The binder covers a surface made of an exposed strand, one face of a helix and the neighbouring loops, where nonpolar side chains lie among backbone groups and a few charged residues. This surface belongs to a DUF2922 domain-containing protein from Clostridiaceae.

Target sequence: MNQRLELNFVKTDGAGARISLPNPDTSLEAEAVQNAMEAMIATDVFAPGGVALAAAQSARIVTTEITELDFEV

The starting design is an 81-residue minibinder: GPEDELVAGSPETERMFERALEKLLRKKFGKEAPKALREFREFMREAGISVEELSIDMLLQGLKKFSSPEELLEFVKRRFQ

Predicted starting complex, target first:
Amino acid sequence: MNQRLELNFVKTDGAGARISLPNPDTSLEAEAVQNAMEAMIATDVFAPGGVALAAAQSARIVTTEITELDFEV
Amino acid sequence: GPEDELVAGSPETERMFERALEKLLRKKFGKEAPKALREFREFMREAGISVEELSIDMLLQGLKKFSSPEELLEFVKRRFQ
């Protein structure tokens, strides 16, 4: 199953920013994810497009399923 | 949708996570941080893992629980067995 963790932040200029992480731990709890996002803000090294993160907005796990259709020419 | 999106594996994303890892290790381990960072880099290279796959929350949990870089690295390695 192909999964990614999408972290949505608000930047200091009010714009949104999304950071996507691969292979999330499927046992992640919302509190743990929120704590990680707060830590990312506190490090002050994440600046998408040159603008620092200001607040955590939301997080979600996105699961993608691909069904290959088998055909010949 | 978001105004900016950082995709795992991009150079910008990897650079940001690398800086975060370095900052967290330096804050906890001081003079031992450079060696710890080299060992984490070696582990990631050998395991085929990008720095984004080192969850910040997993690192924070390990940093709270373990007092040495060697113990932290072993904790992280168990996550990827």

All structures and outcomes here come from computation, and none is measured in the laboratory. Each round makes one substitution in the parent, the best design so far.

In round 1, what does F17V do in the binder's first helix?

Result: F17V is predicted to impair binding severely. The parent's ring lies against target I19, L21, M40 and F46, whereas the valine variant cannot be placed reliably. Valine is probably too short to span this nonpolar patch, and the substitution is dropped.

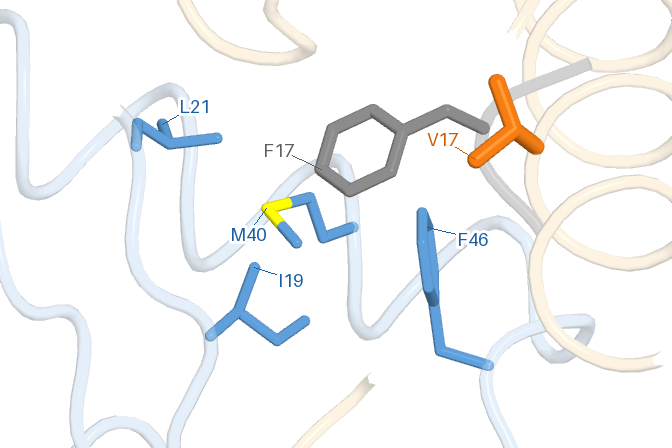
F17V is shown with target I19, L21, M40 and F46, with the old side chain gray, the new one orange and target residues blue. Dashes in these pictures mark polar contacts in a single prediction; some don't hold up in repeat predictions, and the text doesn't count them.

In round 2, how does A20Y fare one turn along that helix?

Result: A20Y leaves computed binding about level. Alanine touches target F46, and tyrosine also reaches M40, T43 and V45. There is evidently room for a ring, but the wider contact brings no net gain, so alanine stays.

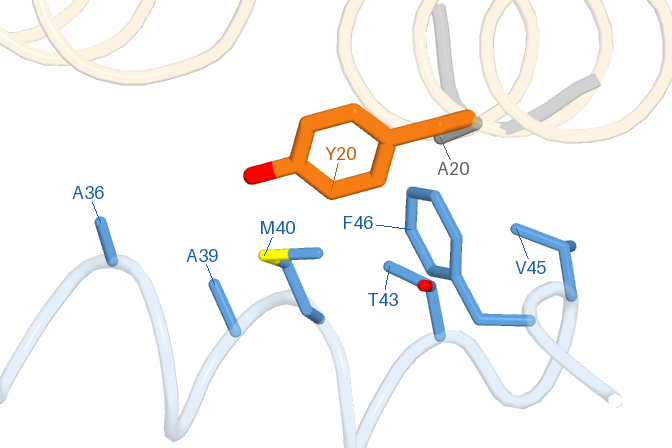
A20Y is shown with target A36, A39, M40, T43, V45 and F46.

In round 3, what follows from F17P?

Result: The predicted effect of F17P is strongly negative. No dependable arrangement replaces the packing on target I19, L21, M40 and F46. Proline removes the ring and, lacking a backbone NH, may also disturb the helix. F17 is retained.

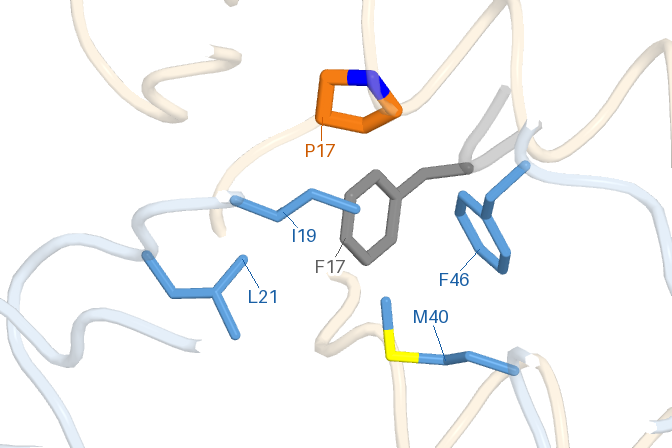
F17P appears beside target I19, L21, M40 and F46.

In round 4, what does E3Q do in the binder's opening loop?

Result: E3Q is predicted to make little difference. Both residues rest against target G16, suggesting that the negative charge matters little here. Binder A8 gains a backbone hydrogen bond with target S20, but the parent is unchanged.

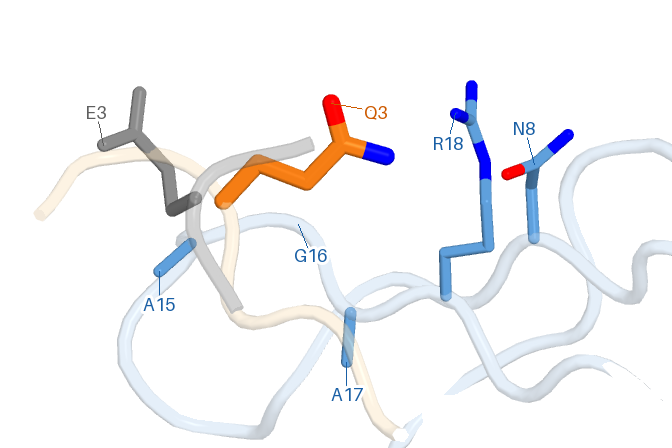
E3Q is shown near target A15, G16, A17 and R18.

In round 5, how does F17N fare?

Result: With F17N, computed binding goes down sharply, and the binder has no well-defined placement. A small polar amide seems a poor replacement for the ring among target I19, L21, M40 and F46, whose side chains offer it little hydrogen bonding. It is discarded.

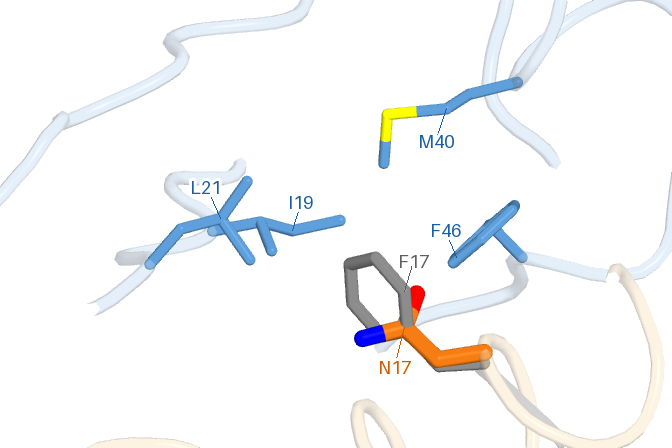
F17N, laid onto the parent's pose, is shown with target I19, L21, M40 and F46.

In round 6, what does E52P do in the binder's third helix?

Result: The predicted effect of E52P is roughly neutral. Glutamate only grazes target L21 and P22, and proline grazes L21, so there is probably little interaction to lose. The parent keeps E52.

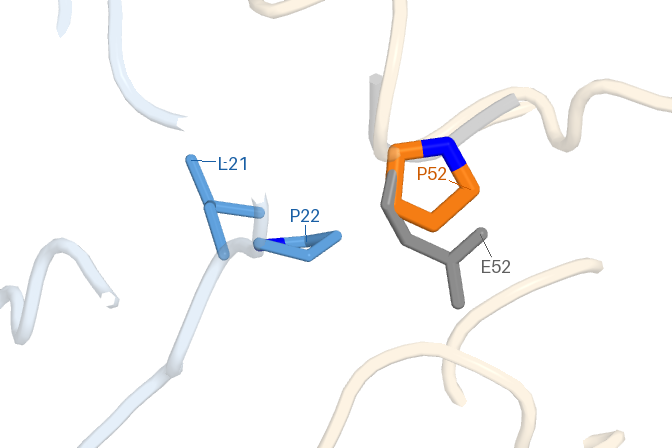
E52P appears beside target L21 and P22.

In round 7, what happens with E53T next door?

Result: E53T hardly moves computed binding. Glutamate touches target P22 and hydrogen-bonds to N23, while threonine makes no lasting contact. Nearby packing shifts, with binder I56 trading target M40 for L21, which may compensate. E53 stays.

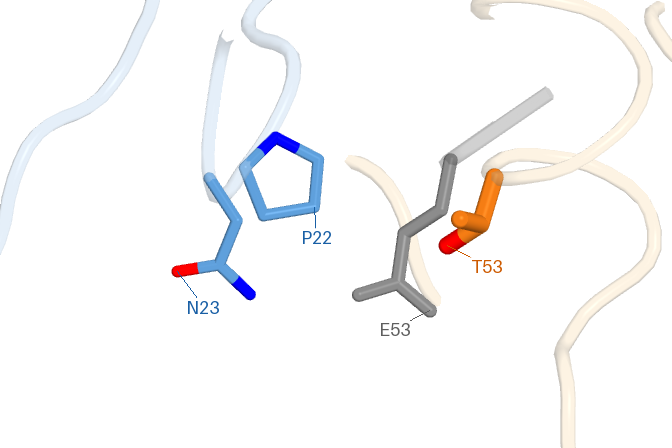
E53T is shown with target P22 and N23.

In round 8, how does I56T fare in the same helix?

Result: I56T is predicted to improve binding. Isoleucine lies against target A36 and M40, whereas threonine meets target L21. Binder L59 now reaches target M40, binder E52 meets target P22, and binder L60 leaves target A39. The smaller side chain may let the helix settle differently. This design becomes the parent.

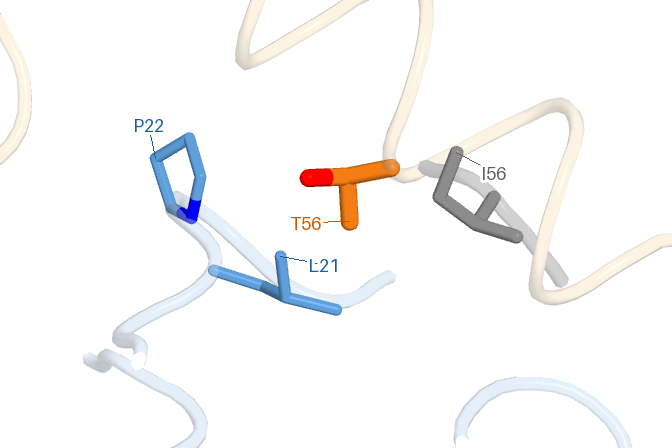
I56T is shown with target L21 and P22, the old binder laid onto the new pose.

In round 9, what does V76A do in the binder's fourth helix?

Result: V76A is predicted to impair binding. Neither residue steadily touches the target, so the contacts do not explain the loss. Valine may support the binder's own fold, and it is kept.

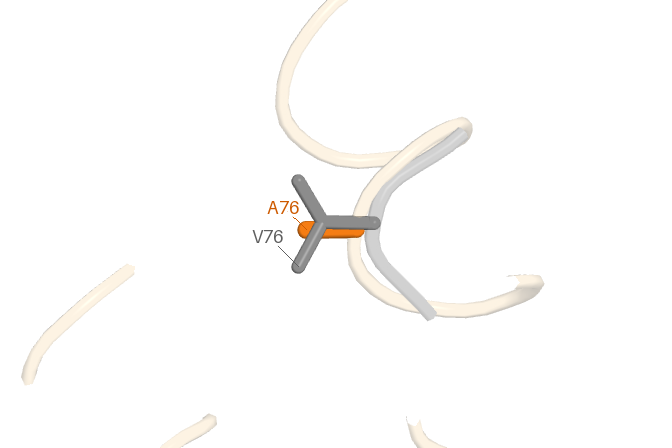
V76A is shown with no target residue close enough to draw.

In round 10, what follows from F17Q?

Result: Computed binding goes down steeply with F17Q. The parent's ring contacts target I19, L21 and F46, while the variant's position is uncertain. Glutamine is longer than asparagine but presumably still too polar for this patch, and it is not adopted.

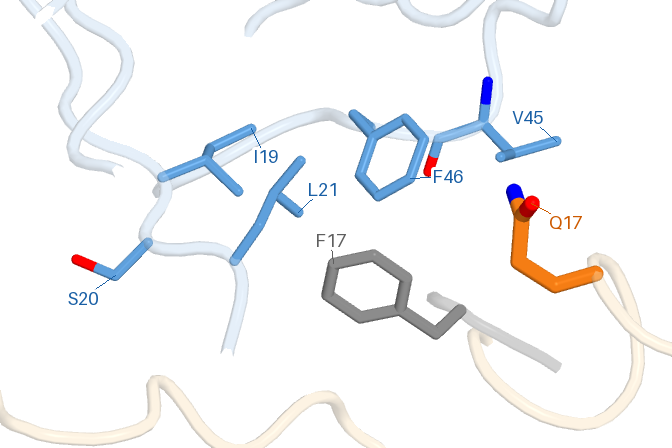
F17Q, laid onto the parent's pose, is shown with target I19, S20, L21, V45 and F46.

In round 11, how does R19I fare in the first helix?

Result: The predicted effect of R19I is negative. Both side chains touch target V45, and binder A20 gains contact with it too, so the contacts leave the decline unexplained. Isoleucine's branching near the backbone may suit the helix less well. R19 remains.

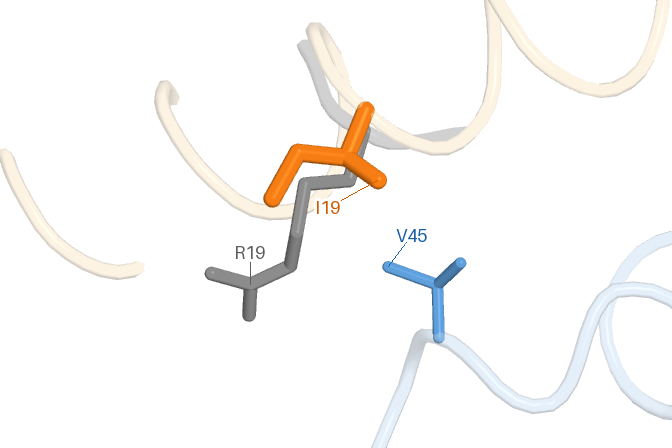
R19I appears beside target V45.

In round 12, what does E53S do?

Result: E53S is predicted to impair binding greatly. Glutamate's contact with target P22 and hydrogen bond to N23 give way to an unreliable complex. Threonine is tolerated without those contacts in round 7, so their loss alone is an incomplete explanation. They may matter more in a parent carrying T56, or serine itself may fit less well. E53 is retained.

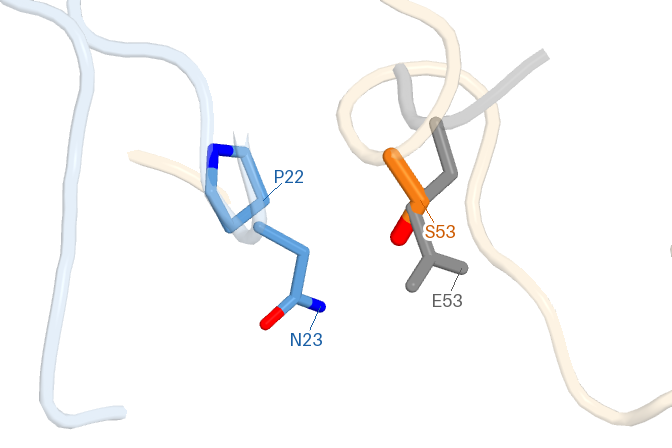
E53S is shown with target P22 and N23.

In round 13, what happens with R79L in the fourth helix?

Result: R79L has a large negative predicted effect. In this parent, arginine rests against target D25 and forms a salt bridge with it; with leucine, no convincing binding mode emerges. A shorter, nonpolar side chain is probably a poor partner for aspartate, and it is dropped.

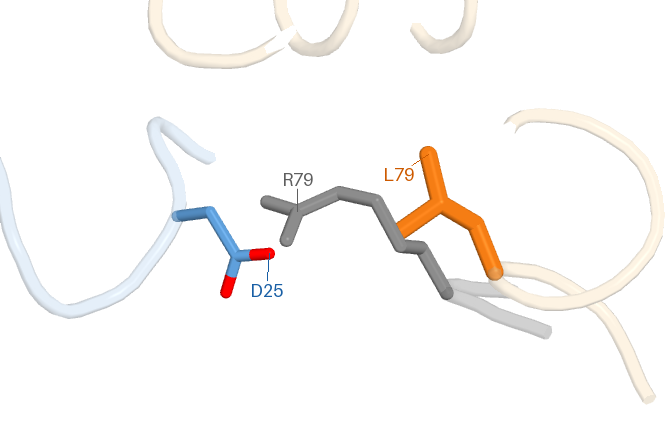
R79L, laid onto the parent's pose, is shown with target D25.

In round 14, how does R79Y fare?

Result: With R79Y, computed binding goes far down, and the binder cannot be positioned with confidence. Tyrosine can donate a hydrogen bond, but apparently cannot replace arginine's charge and flexible reach toward target D25. R79 stays.

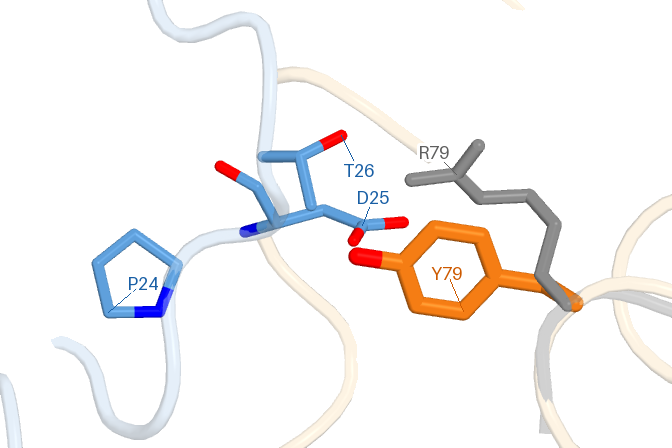
R79Y, laid onto the parent's pose, is shown with target P24, D25 and T26.

In round 15, what does M16Q do in the first helix?

Result: Computed binding goes up with M16Q. Glutamine keeps methionine's packing against target F46 and A47 and adds a hydrogen bond to the A47 backbone. Binder E3 also gains a backbone hydrogen bond with target G49. Engaging this target loop plausibly outweighs the losses, which include binder R79's salt bridge to target D25. That bridge is therefore unlikely to be arginine's only contribution. M16Q joins I56T in the parent.

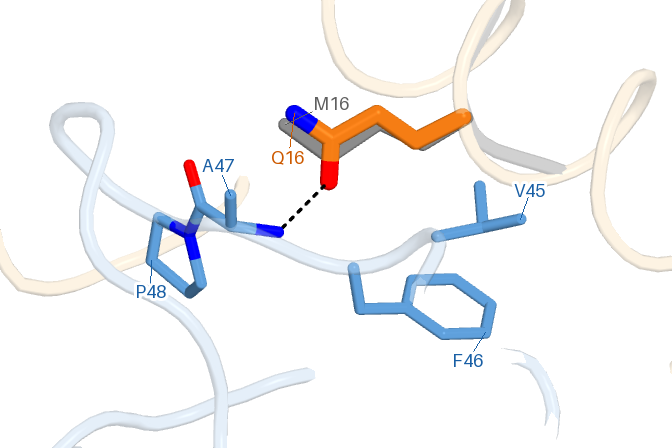
M16Q appears with target V45, F46, A47 and P48.

In round 16, what follows from Q61F in the third helix?

Result: Q61F has essentially no predicted effect. Glutamine's hydrogen bond to target D25 becomes a packing contact, and binder Q16 stops packing against target A47. The bond to D25 seems dispensable, but the ring offers no advantage and is not carried forward.

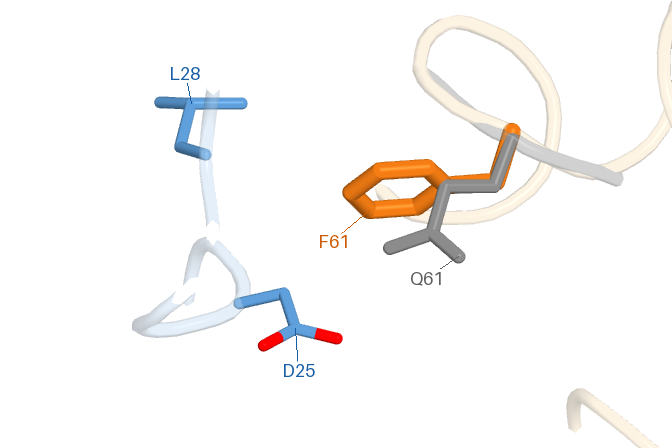
Q61F is shown with target D25 and L28.

In round 17, how does T56M fare?

Result: The predicted effect of T56M is positive. In this parent, threonine touches target L21 and P24 and hydrogen-bonds to the P22 backbone. Methionine gives up that bond and contacts target L7, L21 and M40. Its long, unbranched chain may enter this nonpolar recess in a way that neither isoleucine nor threonine can. Elsewhere, binder L6 gains a backbone hydrogen bond with target S20, and binder E12 bonds to the backbone of target G49. T56M is carried forward.

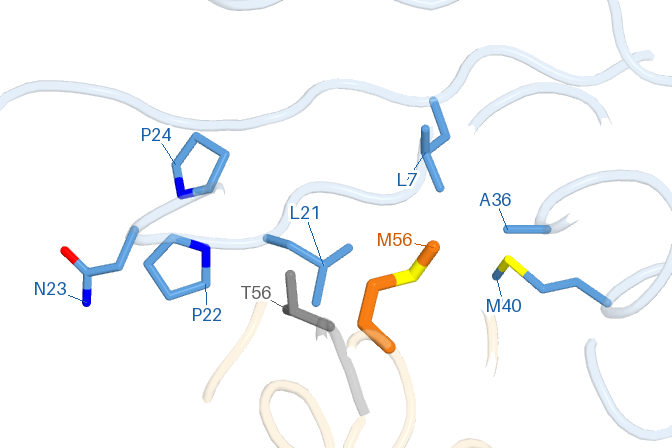
T56M is shown among target L7, L21, P22, P24 and M40.

In round 18, what does F17D do?

Result: F17D is predicted to impair binding severely, leaving no trustworthy placement. Aspartate would put a negative charge where the ring meets target I19, L21, M40 and F46, and burying an unpaired charge is likely to be costly. F17 is kept.

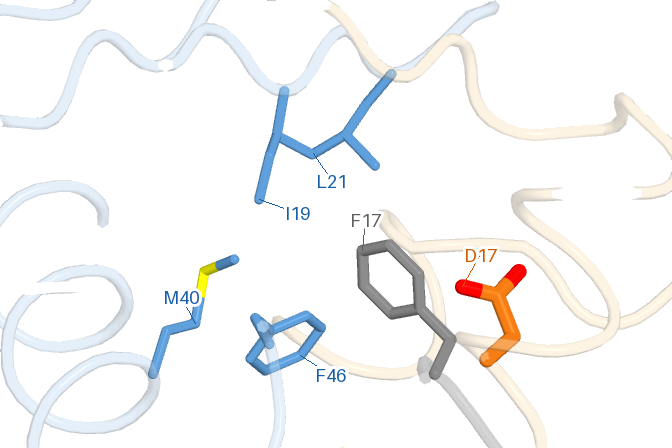
F17D appears beside target I19, L21, M40 and F46.

The best design overall comes from round 17 and differs from the start by M16Q and I56M. Its computed binding is far better than the starting design's, and its interface is predicted with confidence.

Final sequence: GPEDELVAGSPETERQFERALEKLLRKKFGKEAPKALREFREFMREAGISVEELSMDMLLQGLKKFSSPEELLEFVKRRFQ

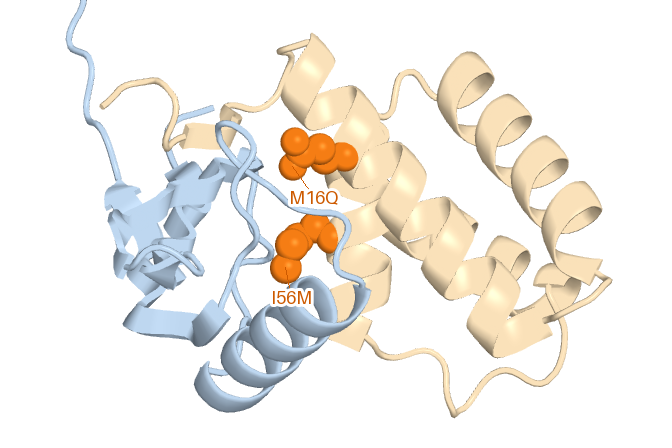
The final complex is shown with the target pale blue, the binder pale orange and the side chains that differ from the start as orange spheres.

What does this target want from a binder?

The predictions favor a nonpolar centre, with binder F17 against target I19, L21, M40 and F46, and a long, flexible methionine at binder position 56 reaching target L7, L21 and M40. Beside the target's F46 and A47, they favor glutamine at binder position 16, which both packs and hydrogen-bonds to the backbone. In the final model, binder D4 and L6 also pair with the target strand at R18 and S20, and D4 forms a salt bridge with target K11, although no round tests those positions.

Around this centre, the predictions favor keeping binder R79 near target D25, binder E53 near target N23 and binder R19 beside target V45. They argue against small, polar or charged replacements for binder F17, leucine or tyrosine at 79, serine at 53, isoleucine at 19 and alanine at 76. Adding a ring at binder position 20 or 61 brings no predicted benefit, so extra bulk alone is not enough.